# A minibinder and its target, side chain by side chain

Our target is the UPF0125 protein SAMN04487965_1438 from Gammaproteobacteria: MTNIKTIAVEVVYALPHEQRLMRLLVQPGTTALEALVRSGIPEEYPEVDPATAKLGIFGQALGTKGLLPADQYVLQPGDRVEVYRPLIADPKQARKQRAEKAKKLAERQKAD

And here is our starting binder, 73 residues long: ENYFLGAGFKSKEEALEFVKIIRESKDEELKKLADEMLELIEILASNEDFSKEMKKAYFRFAKVRDKIMEKLQ

Computed backbone of the complex, before any changes:
Amino acid sequence: MTNIKTIAVEVVYALPHEQRLMRLLVQPGTTALEALVRSGIPEEYPEVDPATAKLGIFGQALGTKGLLPADQYVLQPGDRVEVYRPLIADPKQARKQRAEKAKKLAERQKAD
Amino acid sequence: ENYFLGAGFKSKEEALEFVKIIRESKDEELKKLADEMLELIEILASNEDFSKEMKKAYFRFAKVRDKIMEKLQ
Repeated sequence: MTNIKTIAVEVVYALPHEQRLMRLLVQPGTTALEALVRSGIPEEYPEVDPATAKLGIFGQALGTKGLLPADQYVLQPGDRVEVYRPLIADPKQARKQRAEKAKKLAERQKAD
Repeated sequence: ENYFLGAGFKSKEEALEFVKIIRESKDEELKKLADEMLELIEILASNEDFSKEMKKAYFRFAKVRDKIMEKLQ
């Protein structure tokens, strides 16, 4: 009988003045994309869409030379899945996101 | 290839702005973390590949930032 064996991973969505870091226990075989979904980050940050999000591991984008895409990359213990800031095609929406972030961080720092 | 994107910055310059703000803190530990982050930013900006040394520098960069964010809470 196989007991559930979990590995510790992190999923992080970092912005210039804010960071949402989730530490998860996942089963072996869990992909980077599955970890993103389980983190709850797409629910908290609507601009992070699991269908289109760009993910990286140790500063290297998944799906680039030598790395499988996010839906195929099987996590290893200690992996940190990094959610890249979305490329904004709509300037109006990008301004809205910056304004909301600046408002949240008004006491510490205003950026952009 | 651009380590700063994985850490949530648009560029080296945005990361430097973050560090400068943290260095304004009166907290001695935050100042030390900001100084360490500054050194790591220069290393990460200086290289175009993903060598073992660069991955190690990135890992430390991420950990230093984690500590900063935790202290700000």

Let's look at the site. The target's strands supply L15, Q19, R80 and E82, while its loops offer P16, R85 and the stretch F58, G59 and Q60. So we have charges to complement, backbone to hydrogen-bond with, and nonpolar surface to cover.

Every structure and binding outcome here comes from computation, with no experiment behind it. Each round makes mutations in the best binder so far, which we'll call the reference.

## Around the target's loops

We begin with E14G and A62T. The binder's E14, in helix 2, lies against target P16 and forms a salt bridge with R85; A62, in helix 4, rests on target R80. What follows is a large predicted loss of binding, with no reliable placement of the binder. Glycine gives up the charge and tends to weaken helices, though either mutation could be responsible.

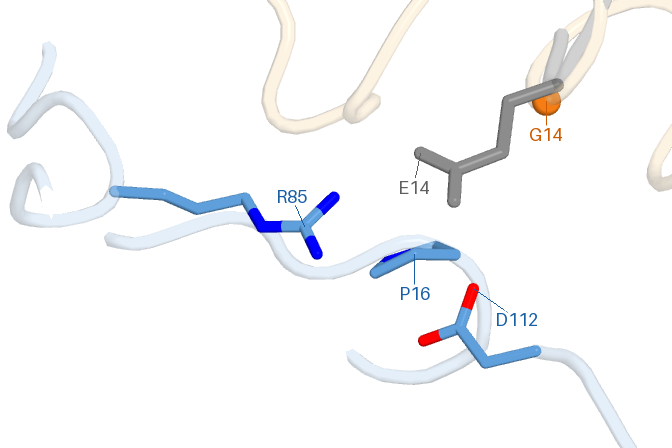
E14G overlaid on the reference pose near target P16 and R85, with the old side chain gray, the new orange and the target blue. The close-ups each come from a single predicted structure, whose polar contacts are dashed; the text counts only contacts that most of the models share.

Next come G8L and F18Q. The binder's loop residue G8 hydrogen-bonds through its backbone to target R85, and F18, in helix 2, grazes target P16 and H17. Predicted affinity is far lower than the reference's, and the complex is uncertain. Leucine may crowd the loop, or glutamine may disturb the binder's own packing.

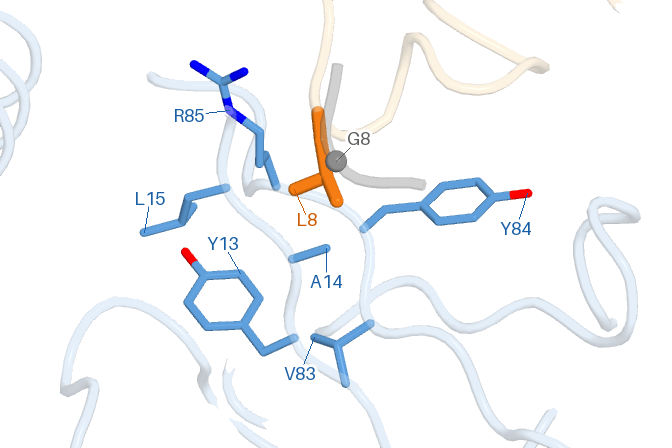
G8L on the reference pose, near target A14, Y84 and R85.

Now take E1L with Y58G. The binder's terminal E1 has no lasting partner, while Y58, in helix 4, sits against target F58, G59 and E82, hydrogen-bonding to the last. The predicted effect is a reduction in binding. No dependable pose emerges, but losing both ring and hydroxyl is a plausible cause.

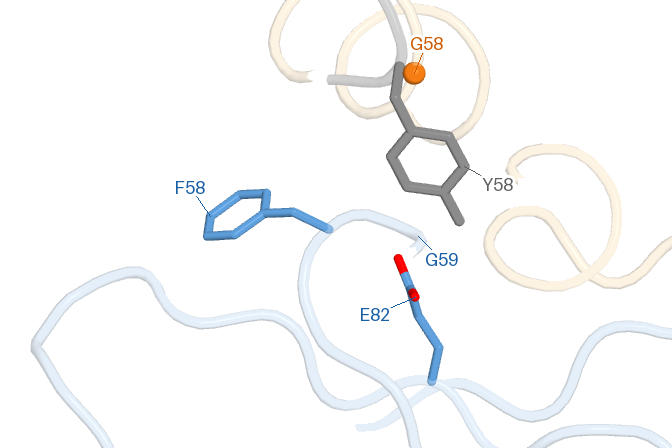
Y58G on the reference pose, facing target F58, G59 and E82.

What about L5F and F9V? The binder's L5, in helix 1, brushes target Y84, and its loop residue F9 covers target P16. This variant likely binds far more loosely, and cannot be placed with confidence. Valine may be too short to replace a ring against proline, although the added bulk at position 5 could also matter.

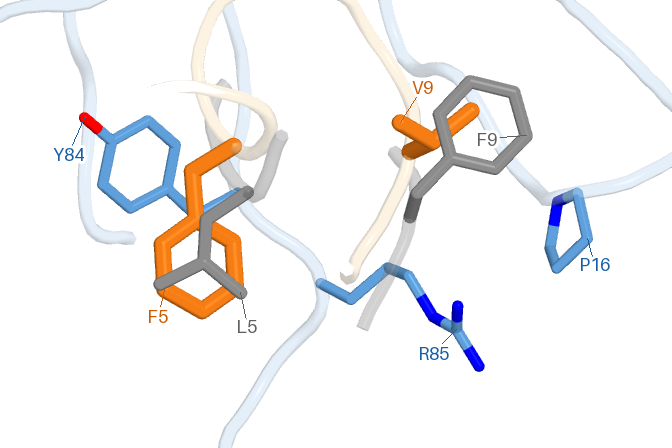
L5F and F9V on the reference pose, beside target P16, Y84 and R85.

## Helix 4 and the target's strands

This round pairs A62T with K63R. The binder's A62 leans on target R80, and K63 just reaches target E10. The model says the pair likely enhances binding, so it becomes our reference. T62 still meets R80, and R63 has no stable partner, so the contacts don't explain the gain. Since threonine is tolerated here, E14G looks the likelier culprit in our first round.

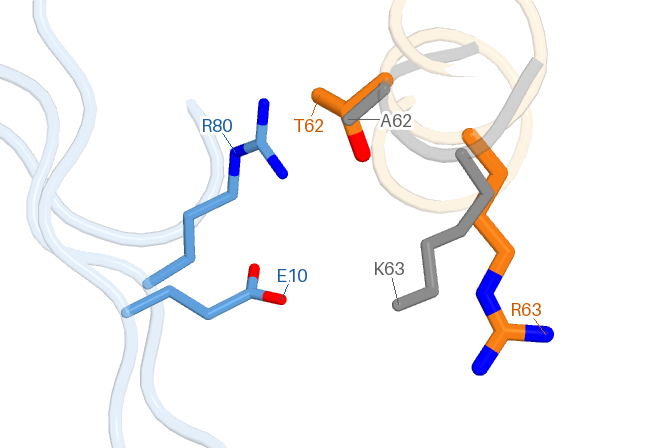
A62T and K63R, with target E10 and R80.

We now change the binder by R65W. This helix 4 arginine donates a hydrogen bond to the backbone of target L15. Predicted binding is impaired. Tryptophan only skims target Q19, and the binder's E14 loses its contacts with target P16 and R85. New contacts, from binder F50 and K55 to target F58 and from binder Q73 to target Q19, apparently fail to compensate.

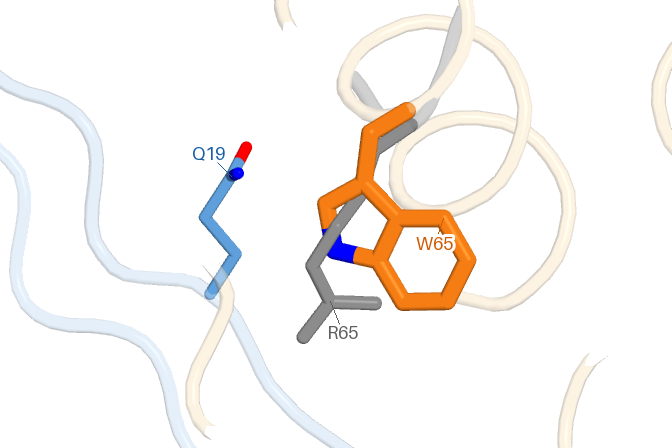
R65W near target Q19, with the reference binder overlaid on the new pose.

Suppose that same arginine, bonded to target L15, becomes something small and polar: R65T. Computed affinity is far lower, with no trustworthy pose. Threonine can donate a hydrogen bond, but probably cannot reach that far.

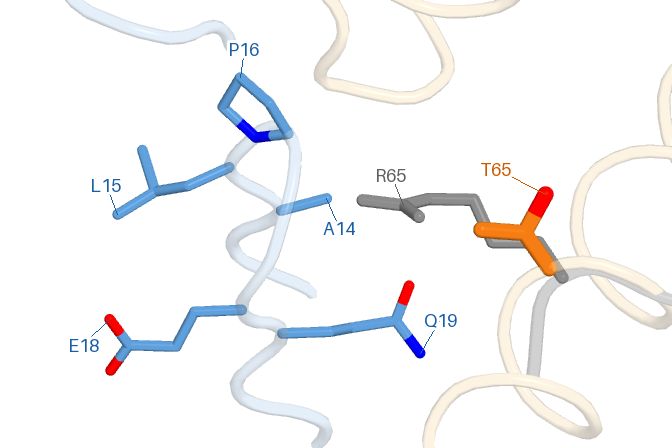
R65T on the reference pose, near target L15, P16 and Q19.

Then we have F50T and R65L, replacing the binder's loop phenylalanine against target Q60 and its link to target L15. The modelled effect is a large reduction in binding, and the arrangement is unresolved. Leucine suits a helix, yet its side chain cannot hydrogen-bond; losing the ring may add to the cost.

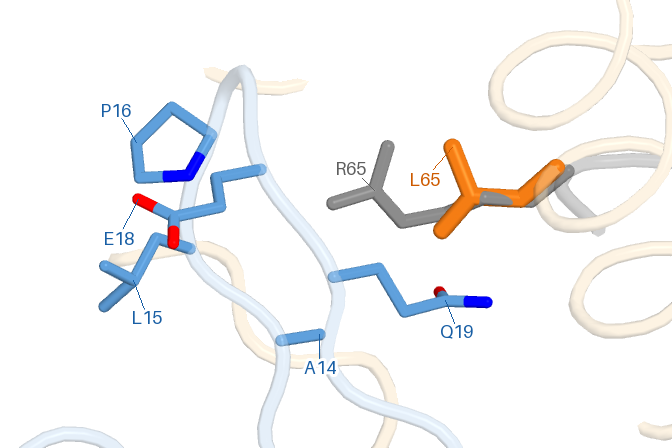
R65L on the reference pose, opposite target L15 and P16.

## Helix 1 and the surface around target A14

Our next mutations are A7V and E14R. The binder's A7, in helix 1, lightly touches target A14, while E14 meets target P16 and pairs with R85. Binding is likely far looser than the reference's, with no clear docking. Arginine facing arginine should repel, and valine may also be a poor fit.

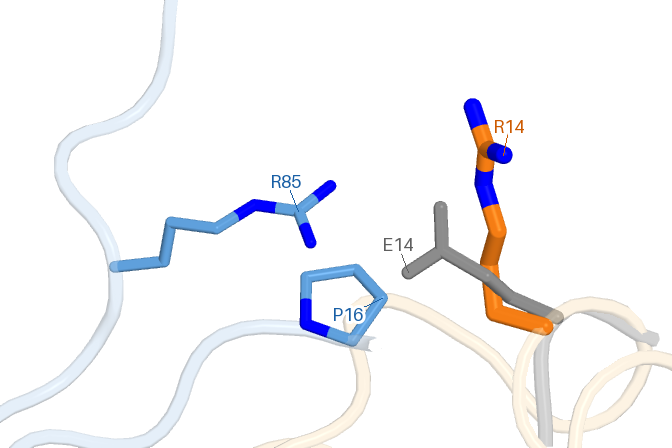
E14R on the reference pose, beside target P16 and R85.

Consider G6N alone. This helix 1 glycine makes glancing contact with target E82 and Y84. According to the model, the mutation likely diminishes binding greatly. Without a reliable pose we can only infer why: the helix may pass too close to leave room for a side chain.

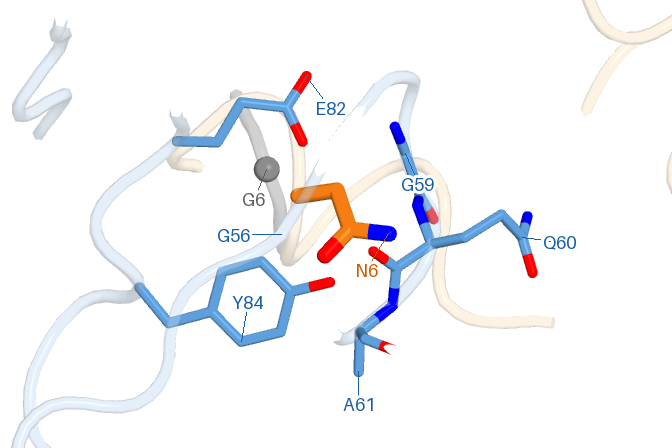
G6N on the reference pose, among target G59, E82 and Y84.

Back on helix 4, we try R65N and D66Y. The binder's R65 bonds to target L15; D66 hydrogen-bonds to target Q19 and pairs with R80, despite the target's acidic E10 nearby. What follows is severe predicted impairment and an uncertain complex. Shortening one side chain and neutralizing both probably breaks up this polar network.

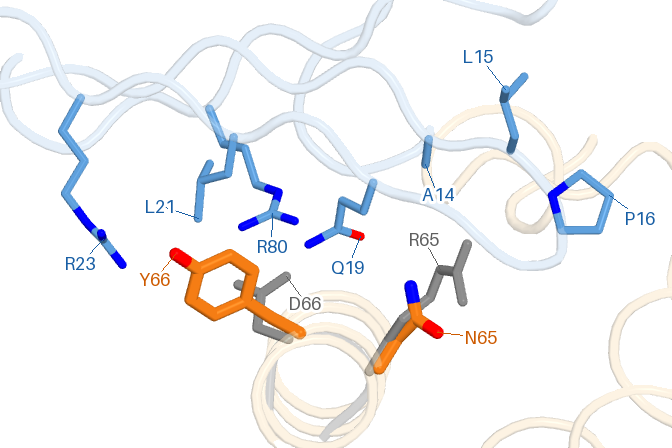
R65N and D66Y on the reference pose, near target L15, Q19 and R80.

Here are A7Y and R65V, altering the binder's light touch on target A14 and its bond to target L15. Expected affinity is far lower, and no convincing pose appears. Tyrosine may be too large and valine's side chain cannot hydrogen-bond, but we can't separate the two effects.

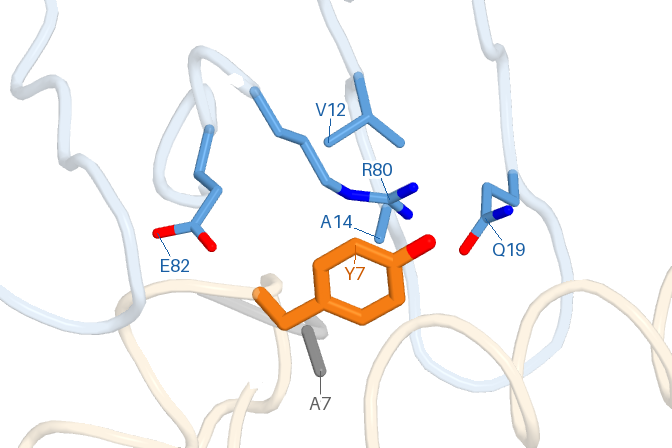
A7Y on the reference pose, near target V12, A14 and E82.

## The flanks of the interface

Now to the binder's loops, with F9P and F50Y. F9 lies on target P16, and F50 on target Q60. Judged against the reference, predicted binding falls sharply, leaving the placement in doubt. Proline removes an aromatic ring and constrains the backbone, which seems the more disruptive change, though tyrosine's hydroxyl isn't tested alone.

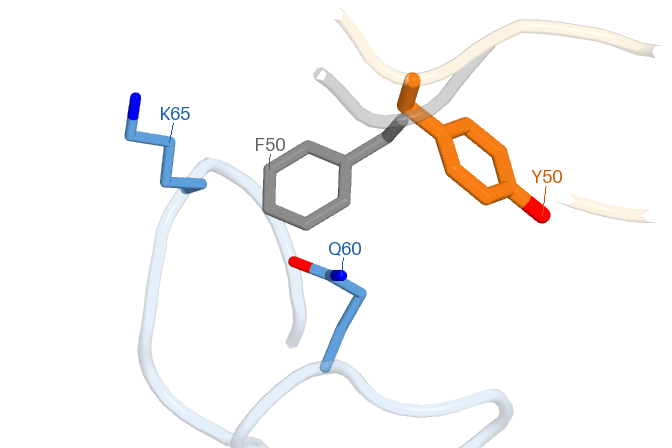
F50Y on the reference pose, with target Q60 and K65.

At the binder's tip we make E1P. In the current reference, E1 rests against target A61. This binder is likely tighter, and we carry it forward. P1 just brushes the target's K65, while the binder's R65 gains a hydrogen bond to target Q19. Proline may help organize the start of helix 1; its own contact explains little.

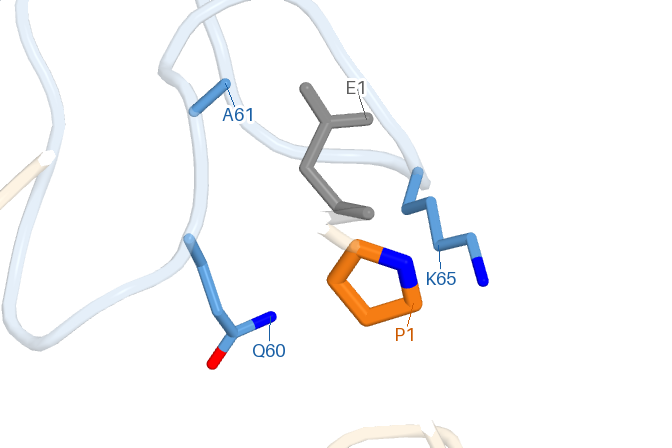
E1P beside target Q60, A61 and K65.

Next are Y3L, in helix 1, and M69H, in helix 4. The binder's Y3 covers target G59, and M69 lies along target E18 and Q19. The model suggests diminished binding. Both new residues keep those partners, and H69 even adds a hydrogen bond to the Q19 backbone. Perhaps a flat ring fits glycine better, or flexible methionine packs better than histidine.

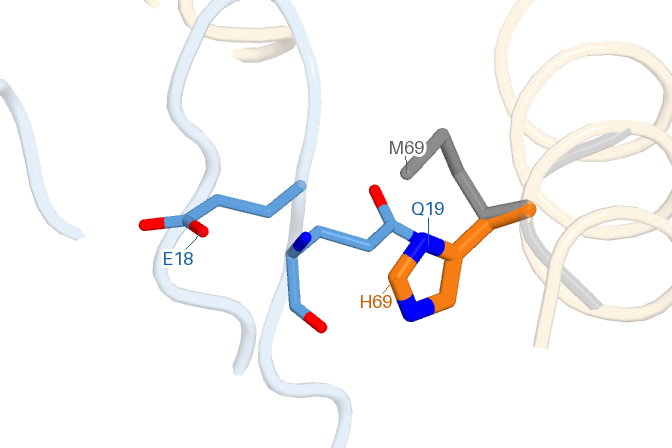
M69H near target E18 and Q19, with the reference binder overlaid on the new pose.

## Around target L15 and R85

This round makes R65Q. The binder's arginine now hydrogen-bonds to target Q19 and to the backbones of L15 and P16. The predicted consequence is a large impairment, with no settled pose. Even a fairly long polar substitute seems to lack the necessary reach, charge or array of donors.

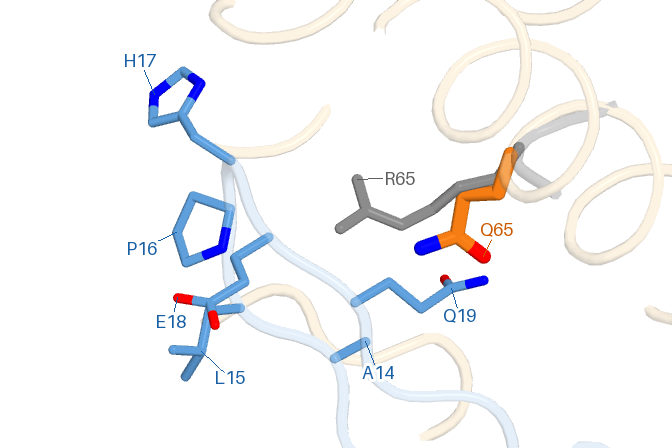
R65Q on the reference pose, facing target L15, P16 and Q19.

Now take G6W and G8F together. The binder's G6 skims target V12, A14, E82 and Y84, and G8 makes its backbone bond to target R85. Modelled affinity is far lower. W6 settles against target Y84 and L87, and F8 against target A14, but the backbone bond disappears, as does binder L5's packing on Y84. Although other contacts form too, the rings probably displace a closer fit.

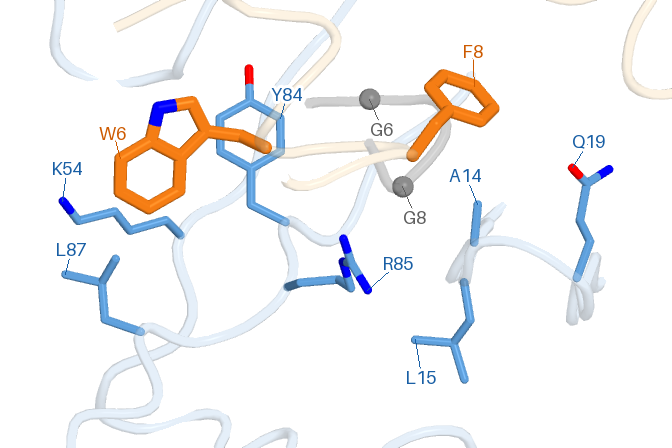
G6W and G8F among target A14, Y84, R85 and L87.

Then come K10E and T62S. The binder's loop residue K10 lies against target R85, positive beside positive, and T62 rests on target R80. The predicted effect is an improvement, giving us a new reference. The binder's E10 now forms a salt bridge with R85, while S62 stays on R80. Turning repulsion into attraction is the natural explanation, though serine may contribute. The gain comes even as binder R65 loses its bond to target Q19 and binder R63 nears the positive target R23.

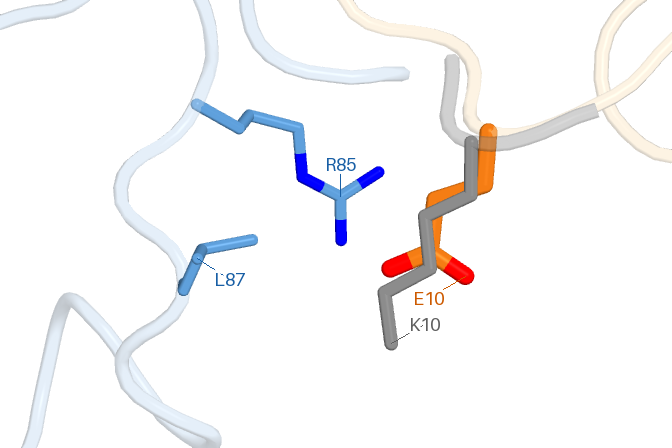
K10E with target R85 and L87.

We turn to G8D, placing an acid where the binder's backbone bonds to target R85. Binding is likely far looser, and the model finds no dependable pose. Leucine, phenylalanine and now aspartate have all accompanied large losses here, suggesting that this loop needs glycine's small size or backbone freedom.

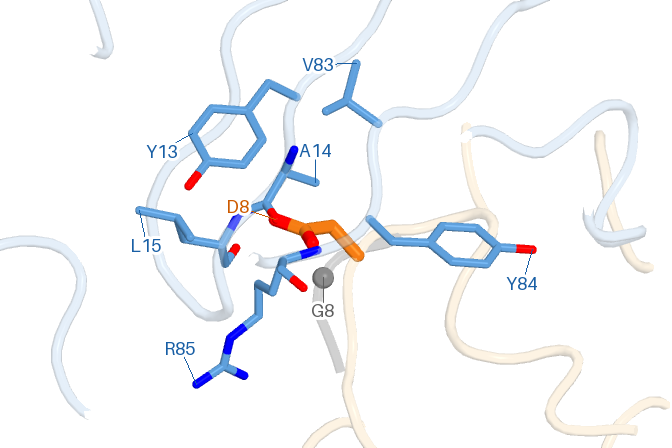
G8D on the reference pose, near target A14, Y84 and R85.

## The interface as a whole

The best design carries E1P, K10E, A62S and K63R, and is predicted to bind far better than the start, with a confidently modelled interface.

Here is its sequence: PNYFLGAGFESKEEALEFVKIIRESKDEELKKLADEMLELIEILASNEDFSKEMKKAYFRFSRVRDKIMEKLQ

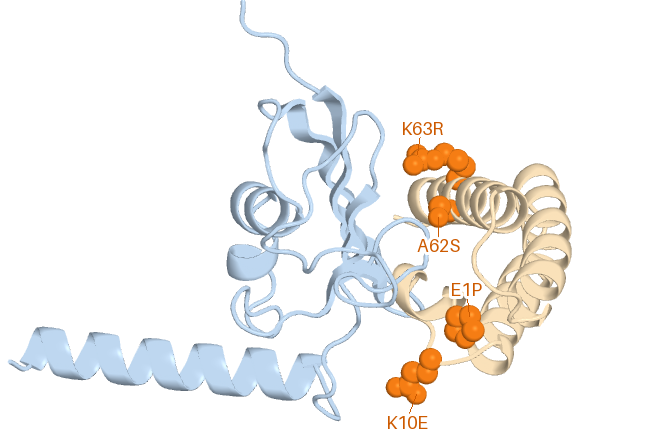
The final complex, with the target pale blue, the binder pale orange and side chains that differ from the start as orange spheres.

So what does this target want? The predictions favor arginine at binder position 65, reaching the backbone of target L15 and P16; every replacement tried scores below it. They also favor glycine at binder positions 6 and 8, where even single substitutions are very costly.

From paired mutations, and so less certainly, they favor acids at binder positions 10 and 14 facing target R85, and at 66 facing target R80. They favor keeping the binder's aromatic rings: F9 on target P16, and Y3, F50 and Y58 around the target's F58 to Q60 loop. The best binder also has proline at its tip, a small hydroxyl side chain at 62 and methionine at 69.

What the predictions discourage is positive charge beside target R85, bulk where the binder's backbone comes close, and trading a well-placed backbone hydrogen bond for extra packing.